# Minibinder mutants against a DUF2911 protein

The target is a DUF2911 domain-containing protein from Bacteroidota.

Target sequence: MKQFKTFSNVLLAMAFIWLTSSGLMAQDKDKNKRPSPPAQVTNTVNGTTVTIDYSQPSVKGRTIWGDLVPYGKVWRTGANEATWIEVSADVKIGDKTLPKGKYSMFTIPGEDEWVVIFNSTWDQWGHYNYDKSKDVLRVKATPLKSAKFSEQFTIGLSEDGVVNMDWANLSARFDID

Starting binder: QPDLSGLSPAERQGVEMLAKILLYRRILKENGVKVPFADKYSDEELIKMYEKGDDPILQKVYDRAKEAMEKLQQ

Structure prediction before any mutation:
């Protein structure tokens, strides 16, 4: 790995410089025209403002859980930019505390249990450069089979602090207190 | 002259991701390693997907190519 990784890093830097210098890699400025458009939900939970910002991929006839989104691997919890969450004060999630701040919200989907990861590097594309050493908190979410099919990935946040992450036939839940 | 100062951290990471996809696929091809899902798309198709603002396809291509790269190095 050492020698090959060093060689790959040099080639990667050259490709990165070429792509950025070409100007051909400009993304569409109107994010609402993306196949997976941005979405945001904001609510007040026990006097604390909670905002979750994400992108909404669609099923498009694909098998999602365990295929497009593998079990046991870190996921950006949406599409495009990693999902982020901002809390205006410290909040409780289970027996743990998420300090006031802004975090990327990654997940590790599982068949019986999800892990929700709050990471201090909120401004990330996908989960390609996910760095576990920047995790602030890890909590559990419960996946449940949903009778309602969700074509478009949707995050809900209630005034009671219930966070639902719905896509296809699954709804994963954790609670912010 | 290219203006990298206009890219957010997320945007720079997106270009880096695309560069890795293209590089890994080339190395794997040169070494005769077939990667079914990652081989499904042309470089041009992958670039266009990125330019439109990616969907989960690019992530799966990256993961499969990276896994194959790691095995090639063992």
């Amino acid at each position: 790995m050492k020698q090959f990784k060093t060689f790959s890093n040099v080639l990667l830097a050259m490709a990165f410089i070429w792509l950025t210098s070409s100007g051909l890699m400009a993304q569409d400025k109107d994010k609402n025209k993306r196949p997976s458009p941005p979405a945001q939900v904001t609510n007040t939970v026990n006097g604390t403002t909670v905002t979750i910002d994400y992108s909404q991929p669609s099923v498009k006839g694909r098998t999602i859980w365990g295929d497009l989104v593998p079990y046991g691997k870190v996921w950006r919890t949406g599409a495009n930019e990693a999902t982020w969450i901002e809390v205006s004060a410290d909040v409780k999630i289970g027996d743990k505390t998420l300090p006031k701040g802004k975090y990327s919200m990654f997940t590790i989907p599982g068949e019986d249990e999800w892990v929700v990861i709050f990471n201090s590097t909120w401004d990330q594309w996908g989960h390609y450069n996910y760095d576990k050493s920047k995790d602030v908190l890890r909590v559990k979410a419960t996946p449940l089979k949903s009778a309602k099919f969700s074509e478009q990935f949707t995050i809900g946040l209630s005034e009671d602090g219930v966070v639902n992450m719905d896509w296809a036939n699954l709804s994963a839940r954790f609670d912010i207190d | 002259q290219p203006d990298l100062s206009g890219l957010s951290p997320a945007e720079r990471q997106g270009v880096e991701m695309l560069a890795k996809i293209l590089l890994y696929r080339r190395i794997l091809k040169e070494n005769g390693v077939k990667v079914p899902f990652a081989d499904k798309y042309s470089d041009e198709e992958l670039i266009k997907m990125y330019e439109k603002g990616d969907d989960p396809i690019l992530q799966k291509v990256y993961d499969r190519a990276k896994e194959a790269m790691e095995k090639l190095q063992q």

All structures and binding effects here are computed, so however plausible, they are predictions rather than measurements.

## 1. L23V

Binder L23, in helix 1, rests against target L11 and L12. With valine there, predicted binding is about the same. V23 keeps both partners, so the smaller hydrophobic side chain seems sufficient. The starting design remains the parent.

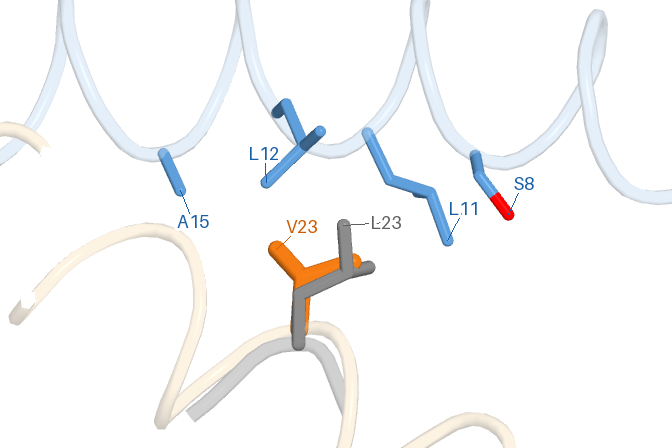
L23V beside target L11 and L12, with the old side chain gray, the new one orange and target residues blue. Only one of the repeated predictions is pictured each time, with dashes for its possible hydrogen bonds; the text follows the consensus of the predictions, so the two can differ.

## 2. L23F

The same leucine, facing target L11 and L12, becomes phenylalanine. Predicted binding hardly changes, and L23 stays. The ring meets the same leucines, suggesting that this patch accepts a range of hydrophobic sizes.

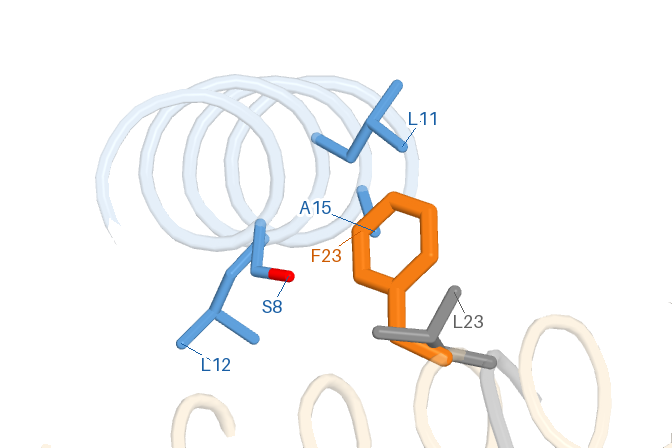
L23F near target L11, L12 and A15.

## 3. K20H

Histidine replaces binder K20, a helix 1 residue touching target L12. Predicted binding is stronger. H20 keeps L12 and also packs against and hydrogen-bonds to target Y128. A compact polar ring may suit this spot between leucine and tyrosine better than a flexible, charged chain. This mutant becomes the parent.

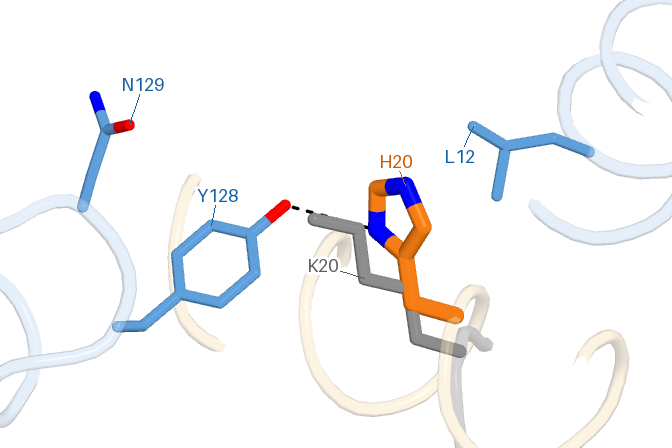
K20H with target L12, Y128 and N129.

## 4. P56V

Binder P56, in the loop before helix 3, contacts target L68 and A79. Swapping it for valine makes predicted binding much stronger. V56 packs only on L68, but the backbone of binder D55 gains a hydrogen bond to target R76. Removing proline's constraint may let the loop settle more favorably. The parent now carries K20H and P56V.

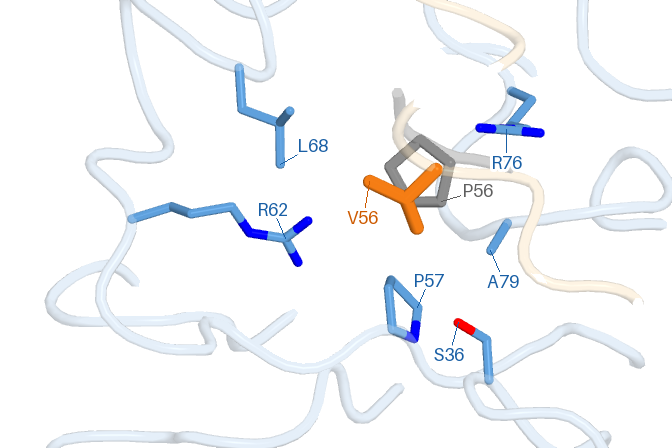
P56V among target L68, R76 and A79.

## 5. H20K, V56D, Q59F

Binder H20 touches target L12 and Y128, V56 touches target L68, and Q59 in helix 3 meets target R76 and H127. Together, the swaps give weaker predicted binding, and none is kept.

K20 retains both partners, D56 trades L68 for salt bridges to target R62 and R76, and F59 spreads over target R76 and W125 through Y128. Giving up the previously helpful histidine and valine may outweigh these contacts, though no swap is isolated.

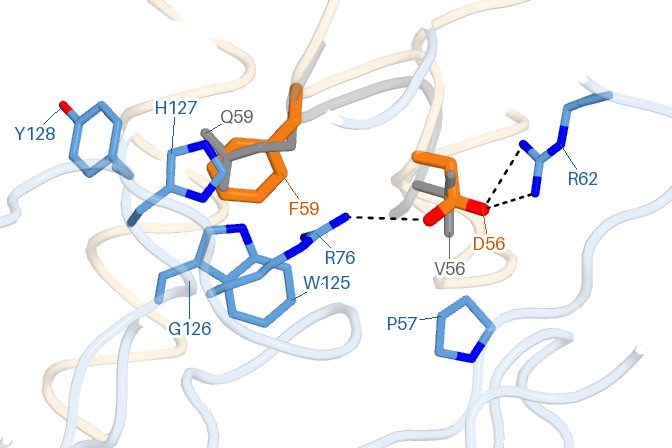
Q59F and V56D with target R62, R76 and W125 through Y128.

## 6. E51A

In helix 2, binder E51 leans on target L24 and shares a backbone hydrogen bond with target D28. Alanine leaves predicted binding essentially level. A51 only grazes that stretch, so the glutamate's contacts appear dispensable. The parent is unchanged.

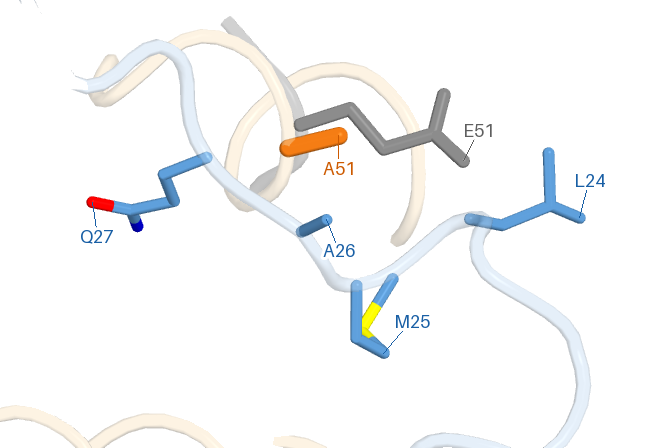
E51A alongside target L24 through Q27.

## 7. A19Y

Binder A19, in helix 1 against target F16, grows into tyrosine. The mutant matches the parent in predicted binding, more or less, and is set aside. Y19 adds target A13, while binder L18 and L22 gain contact with F16 and binder L4 and E16 lose it. These exchanges may cancel.

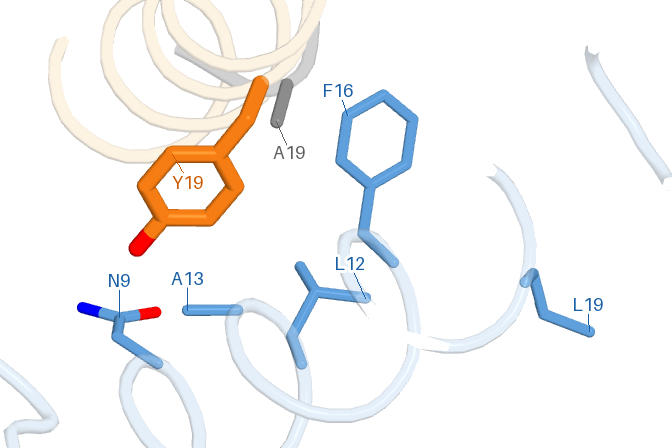
A19Y next to target A13 and F16.

## 8. I57M, K60Q, E67F

Along binder helix 3, I57 brushes target R62 and L68, K60 pairs with target D67 and rests on L68, and E67 pairs with target K73. Predicted binding weakens with this combination, so the parent stays.

M57 remains peripheral, Q60 keeps only L68, and F67 finds no lasting partner. The lost salt bridges are a likely cause, although their contributions cannot be separated.

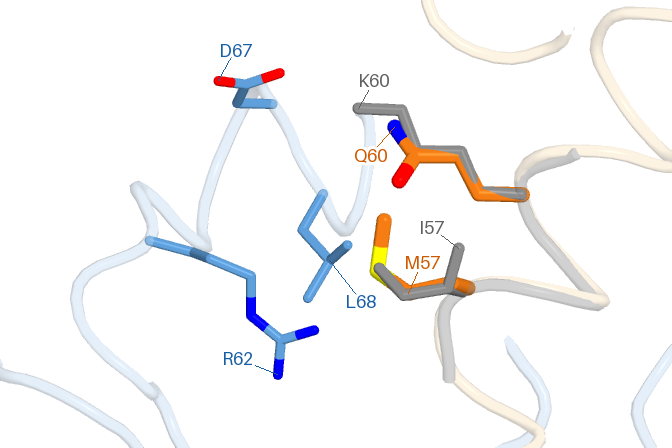
K60Q and I57M near target R62, D67 and L68.

## 9. V56Y

Tyrosine replaces the binder's loop valine, which touches target L68. Predicted binding is far weaker, and V56 stays. Y56 reaches target P57, L68, G78, A79 and W167 and hydrogen-bonds to W75 and the G78 backbone. Meanwhile, binder D55, Q59 and K60 lose interactions with target R76, H127 and L68, respectively. The large ring probably displaces its neighbors where valine fits among them.

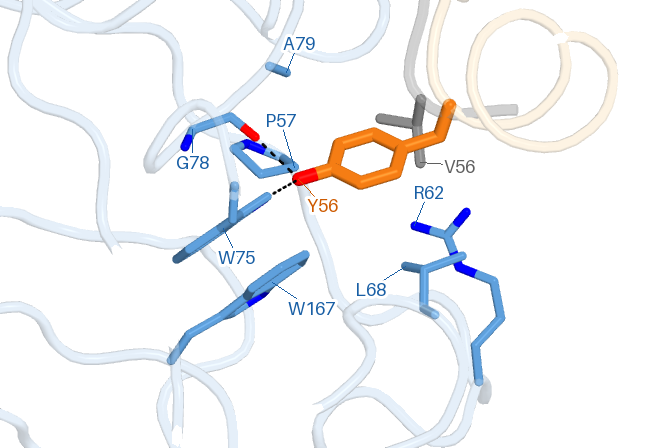
V56Y amid target P57, L68, W75, G78 and W167.

## 10. G53T

Binder G53, in the same loop, hydrogen-bonds through its backbone to target N80. Threonine makes predicted binding much weaker and is dropped. The mutant cannot be placed reliably on the target, so its contacts are unknown. The loop may need glycine's small size or unusual backbone angles.

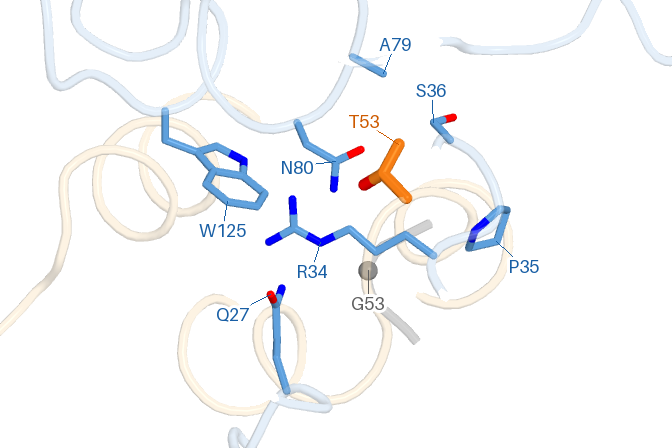
G53T laid onto the parent's pose, near target P35, N80 and W125.

## 11. Q59E

Binder Q59 lies against target R76 and H127, hydrogen-bonding to the latter's backbone. With glutamate, predicted binding is weaker, and the parent stands. E59 forms a salt bridge to R76 and hydrogen bonds to target H127 and Y128, so the contacts do not explain the loss. Stripping water from the charge may cost more than those bonds return.

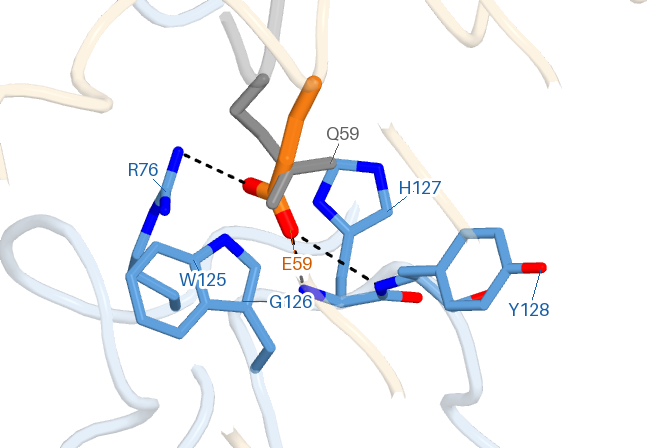
Q59E with target R76, H127 and Y128.

## 12. G14F, I57E, Q59F

Binder G14 in helix 1 skims target W125, I57 skims target R62 and L68, and Q59 contacts target R76 and H127. The three swaps leave predicted binding about where it is and are not carried forward.

F14 packs on target Q27 and W125, E57 pairs with R62, and F59 covers R76 and W125 through Y128. Losses elsewhere, including binder Y50's hydrogen bond to Q27, may offset these gains.

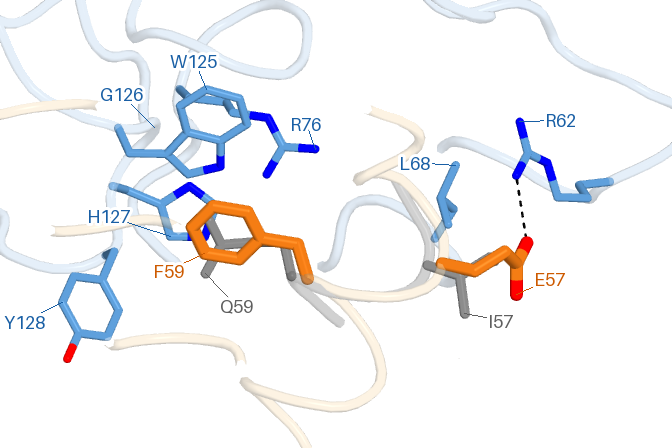
Q59F and I57E beside target R62, R76 and W125 through Y128.

## 13. M69D

Late in helix 3, binder M69 sits against target F4. Weaker predicted binding follows the swap to aspartate, so methionine stays. Binder D69 has no persistent contact, presumably because a short, charged side chain is a poor partner for a phenyl ring.

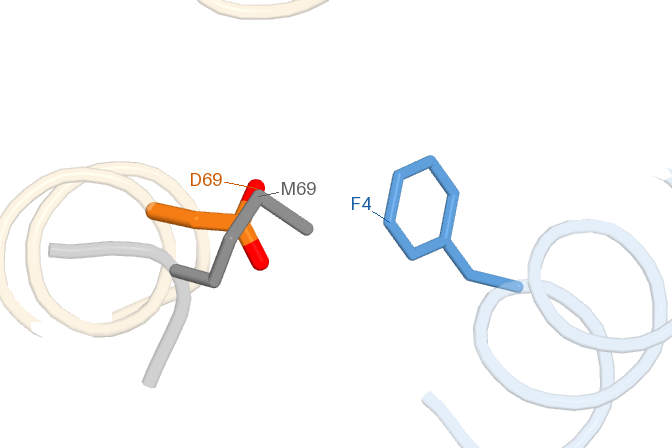
M69D near target F4.

## 14. P9D, D55S, K60I

Binder P9 in helix 1 touches target D123. Binder D55 forms a salt bridge with target R76 and a hydrogen bond with W125, while binder K60 pairs with target D67. This mutant's predicted binding is far weaker, and it is discarded.

D9 puts a negative charge near D123. S55 hydrogen-bonds to target R76 and N80 without the salt bridge, and I60 keeps only target L68. Repulsion and lost charge pairs could each contribute.

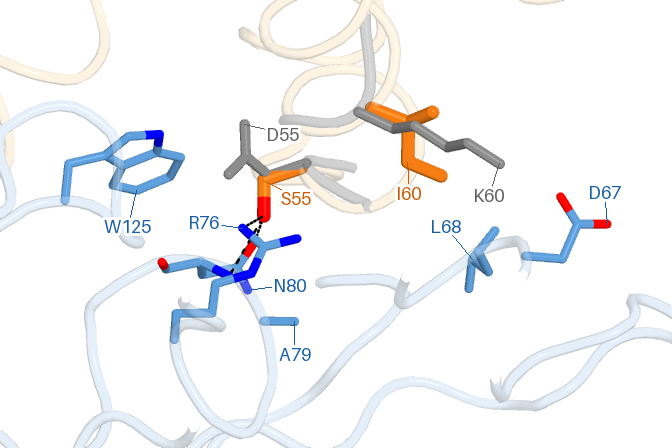
D55S and K60I with target D67, L68, R76 and N80.

## 15. Q59T

Threonine shortens binder Q59, the neighbor of target R76 and H127. There is no clear change in predicted binding, and the parent stays. T59 packs against and hydrogen-bonds to R76 but leaves H127, and binder D55 loses its backbone bond to R76. Either the new bond compensates or the lost ones matter little individually.

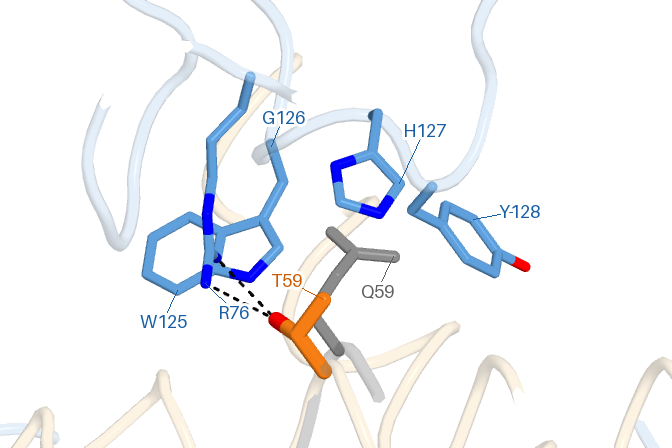
Q59T beside target R76 and H127.

## 16. E16D

Binder E16 in helix 1 spans target F16 and Y128. Trimming it to aspartate weakens predicted binding, so E16 is retained. D16 hydrogen-bonds to Y128 but no longer reaches F16, and binder P2 loses target I17 and T20. Since the charge is unchanged, length seems to matter.

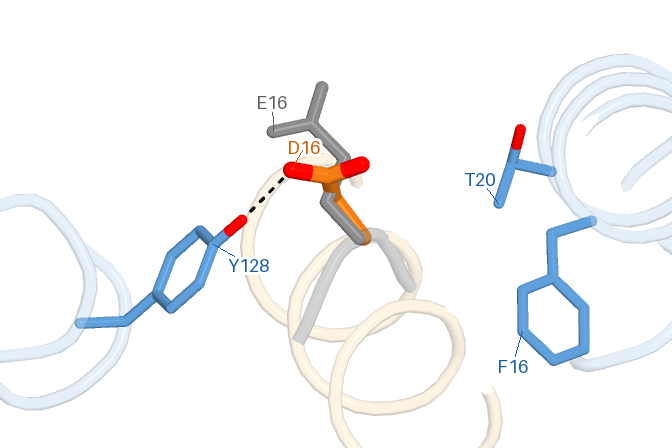
E16D with target F16, T20 and Y128.

## 17. K52R, Y62Q, D63N

Binder K52 in helix 2 lightly touches target R34 and P35. In helix 3, binder Y62 packs against target Y128, and binder D63 hydrogen-bonds to target H127. Predicted binding is much weaker after these swaps, and none is adopted.

The binder shifts, R52 lies near the like-charged target R62, and binder Q62 and N63 hold no stable contacts. Both repulsion and a looser hold on H127 and Y128 are plausible causes.

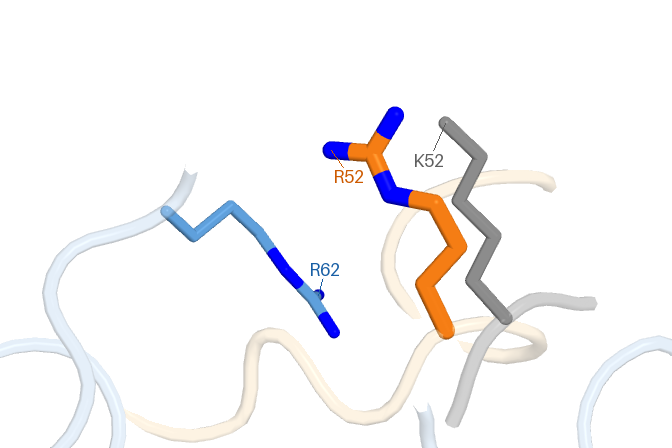
K52R near target R62, with the parent laid onto the new pose.

## 18. E51A, Q59M, R64E

Binder E51 contacts target L24 and D28, Q59 meets target R76 and H127, and R64 in helix 3 just reaches target D67. Predicted binding is stronger, and all three swaps are kept.

M59 lies along target R76, G126, H127 and Y128, while A51 makes only glancing contacts and E64 has no steady partner. Flexible, uncharged methionine may fit this surface well. E51A alone is neutral, but neither Q59M nor R64E is isolated, so the gain belongs to the combination.

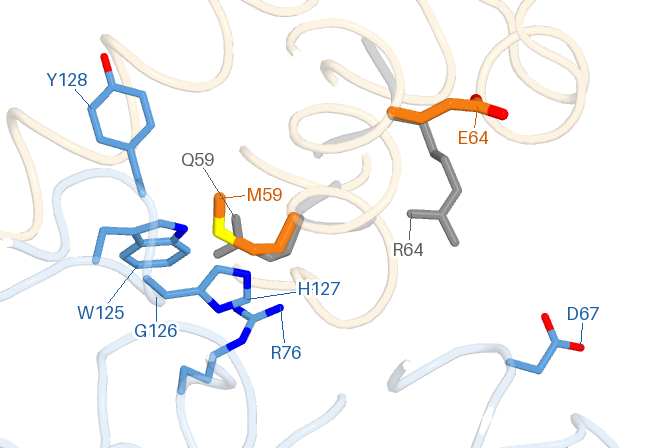
Q59M and R64E with target D67, R76, H127 and Y128.

## The best design and what the target favors

Mutant 18 is the best overall. It carries K20H, E51A, P56V, Q59M and R64E, with a confidently modelled interface and far stronger predicted binding than the start.

Final binder: QPDLSGLSPAERQGVEMLAHILLYRRILKENGVKVPFADKYSDEELIKMYAKGDDVILMKVYDEAKEAMEKLQQ

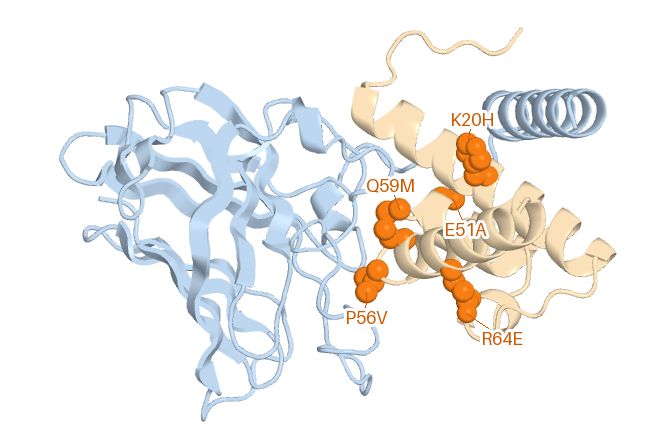
The final complex, with the target pale blue, the binder pale orange and side chains that differ from the start as orange spheres.

In binder helix 1, the predictions favor histidine at 20 between target L12 and Y128, and glutamate's reach at 16 toward target F16. Position 23 accepts several hydrophobic sizes, and extra bulk at 19 brings no benefit.

In the binder's loop, they favor glycine at 53 beside target N80, and valine over proline or tyrosine at 56. In helix 3, methionine is preferred to aspartate at 69, and uncharged side chains to glutamate at 59, where the best design has methionine.

Combined swaps suggest, less directly, preserving the salt bridges from binder D55 and K60 to target R76 and D67, along with aromatic Y62 against target Y128 and hydrogen-bonding D63 at target H127. They also argue against an acid beside target D123 or a positive charge crowding target R62. Added contacts alone do not ensure stronger predicted binding, particularly when they disturb the loop and its neighbors.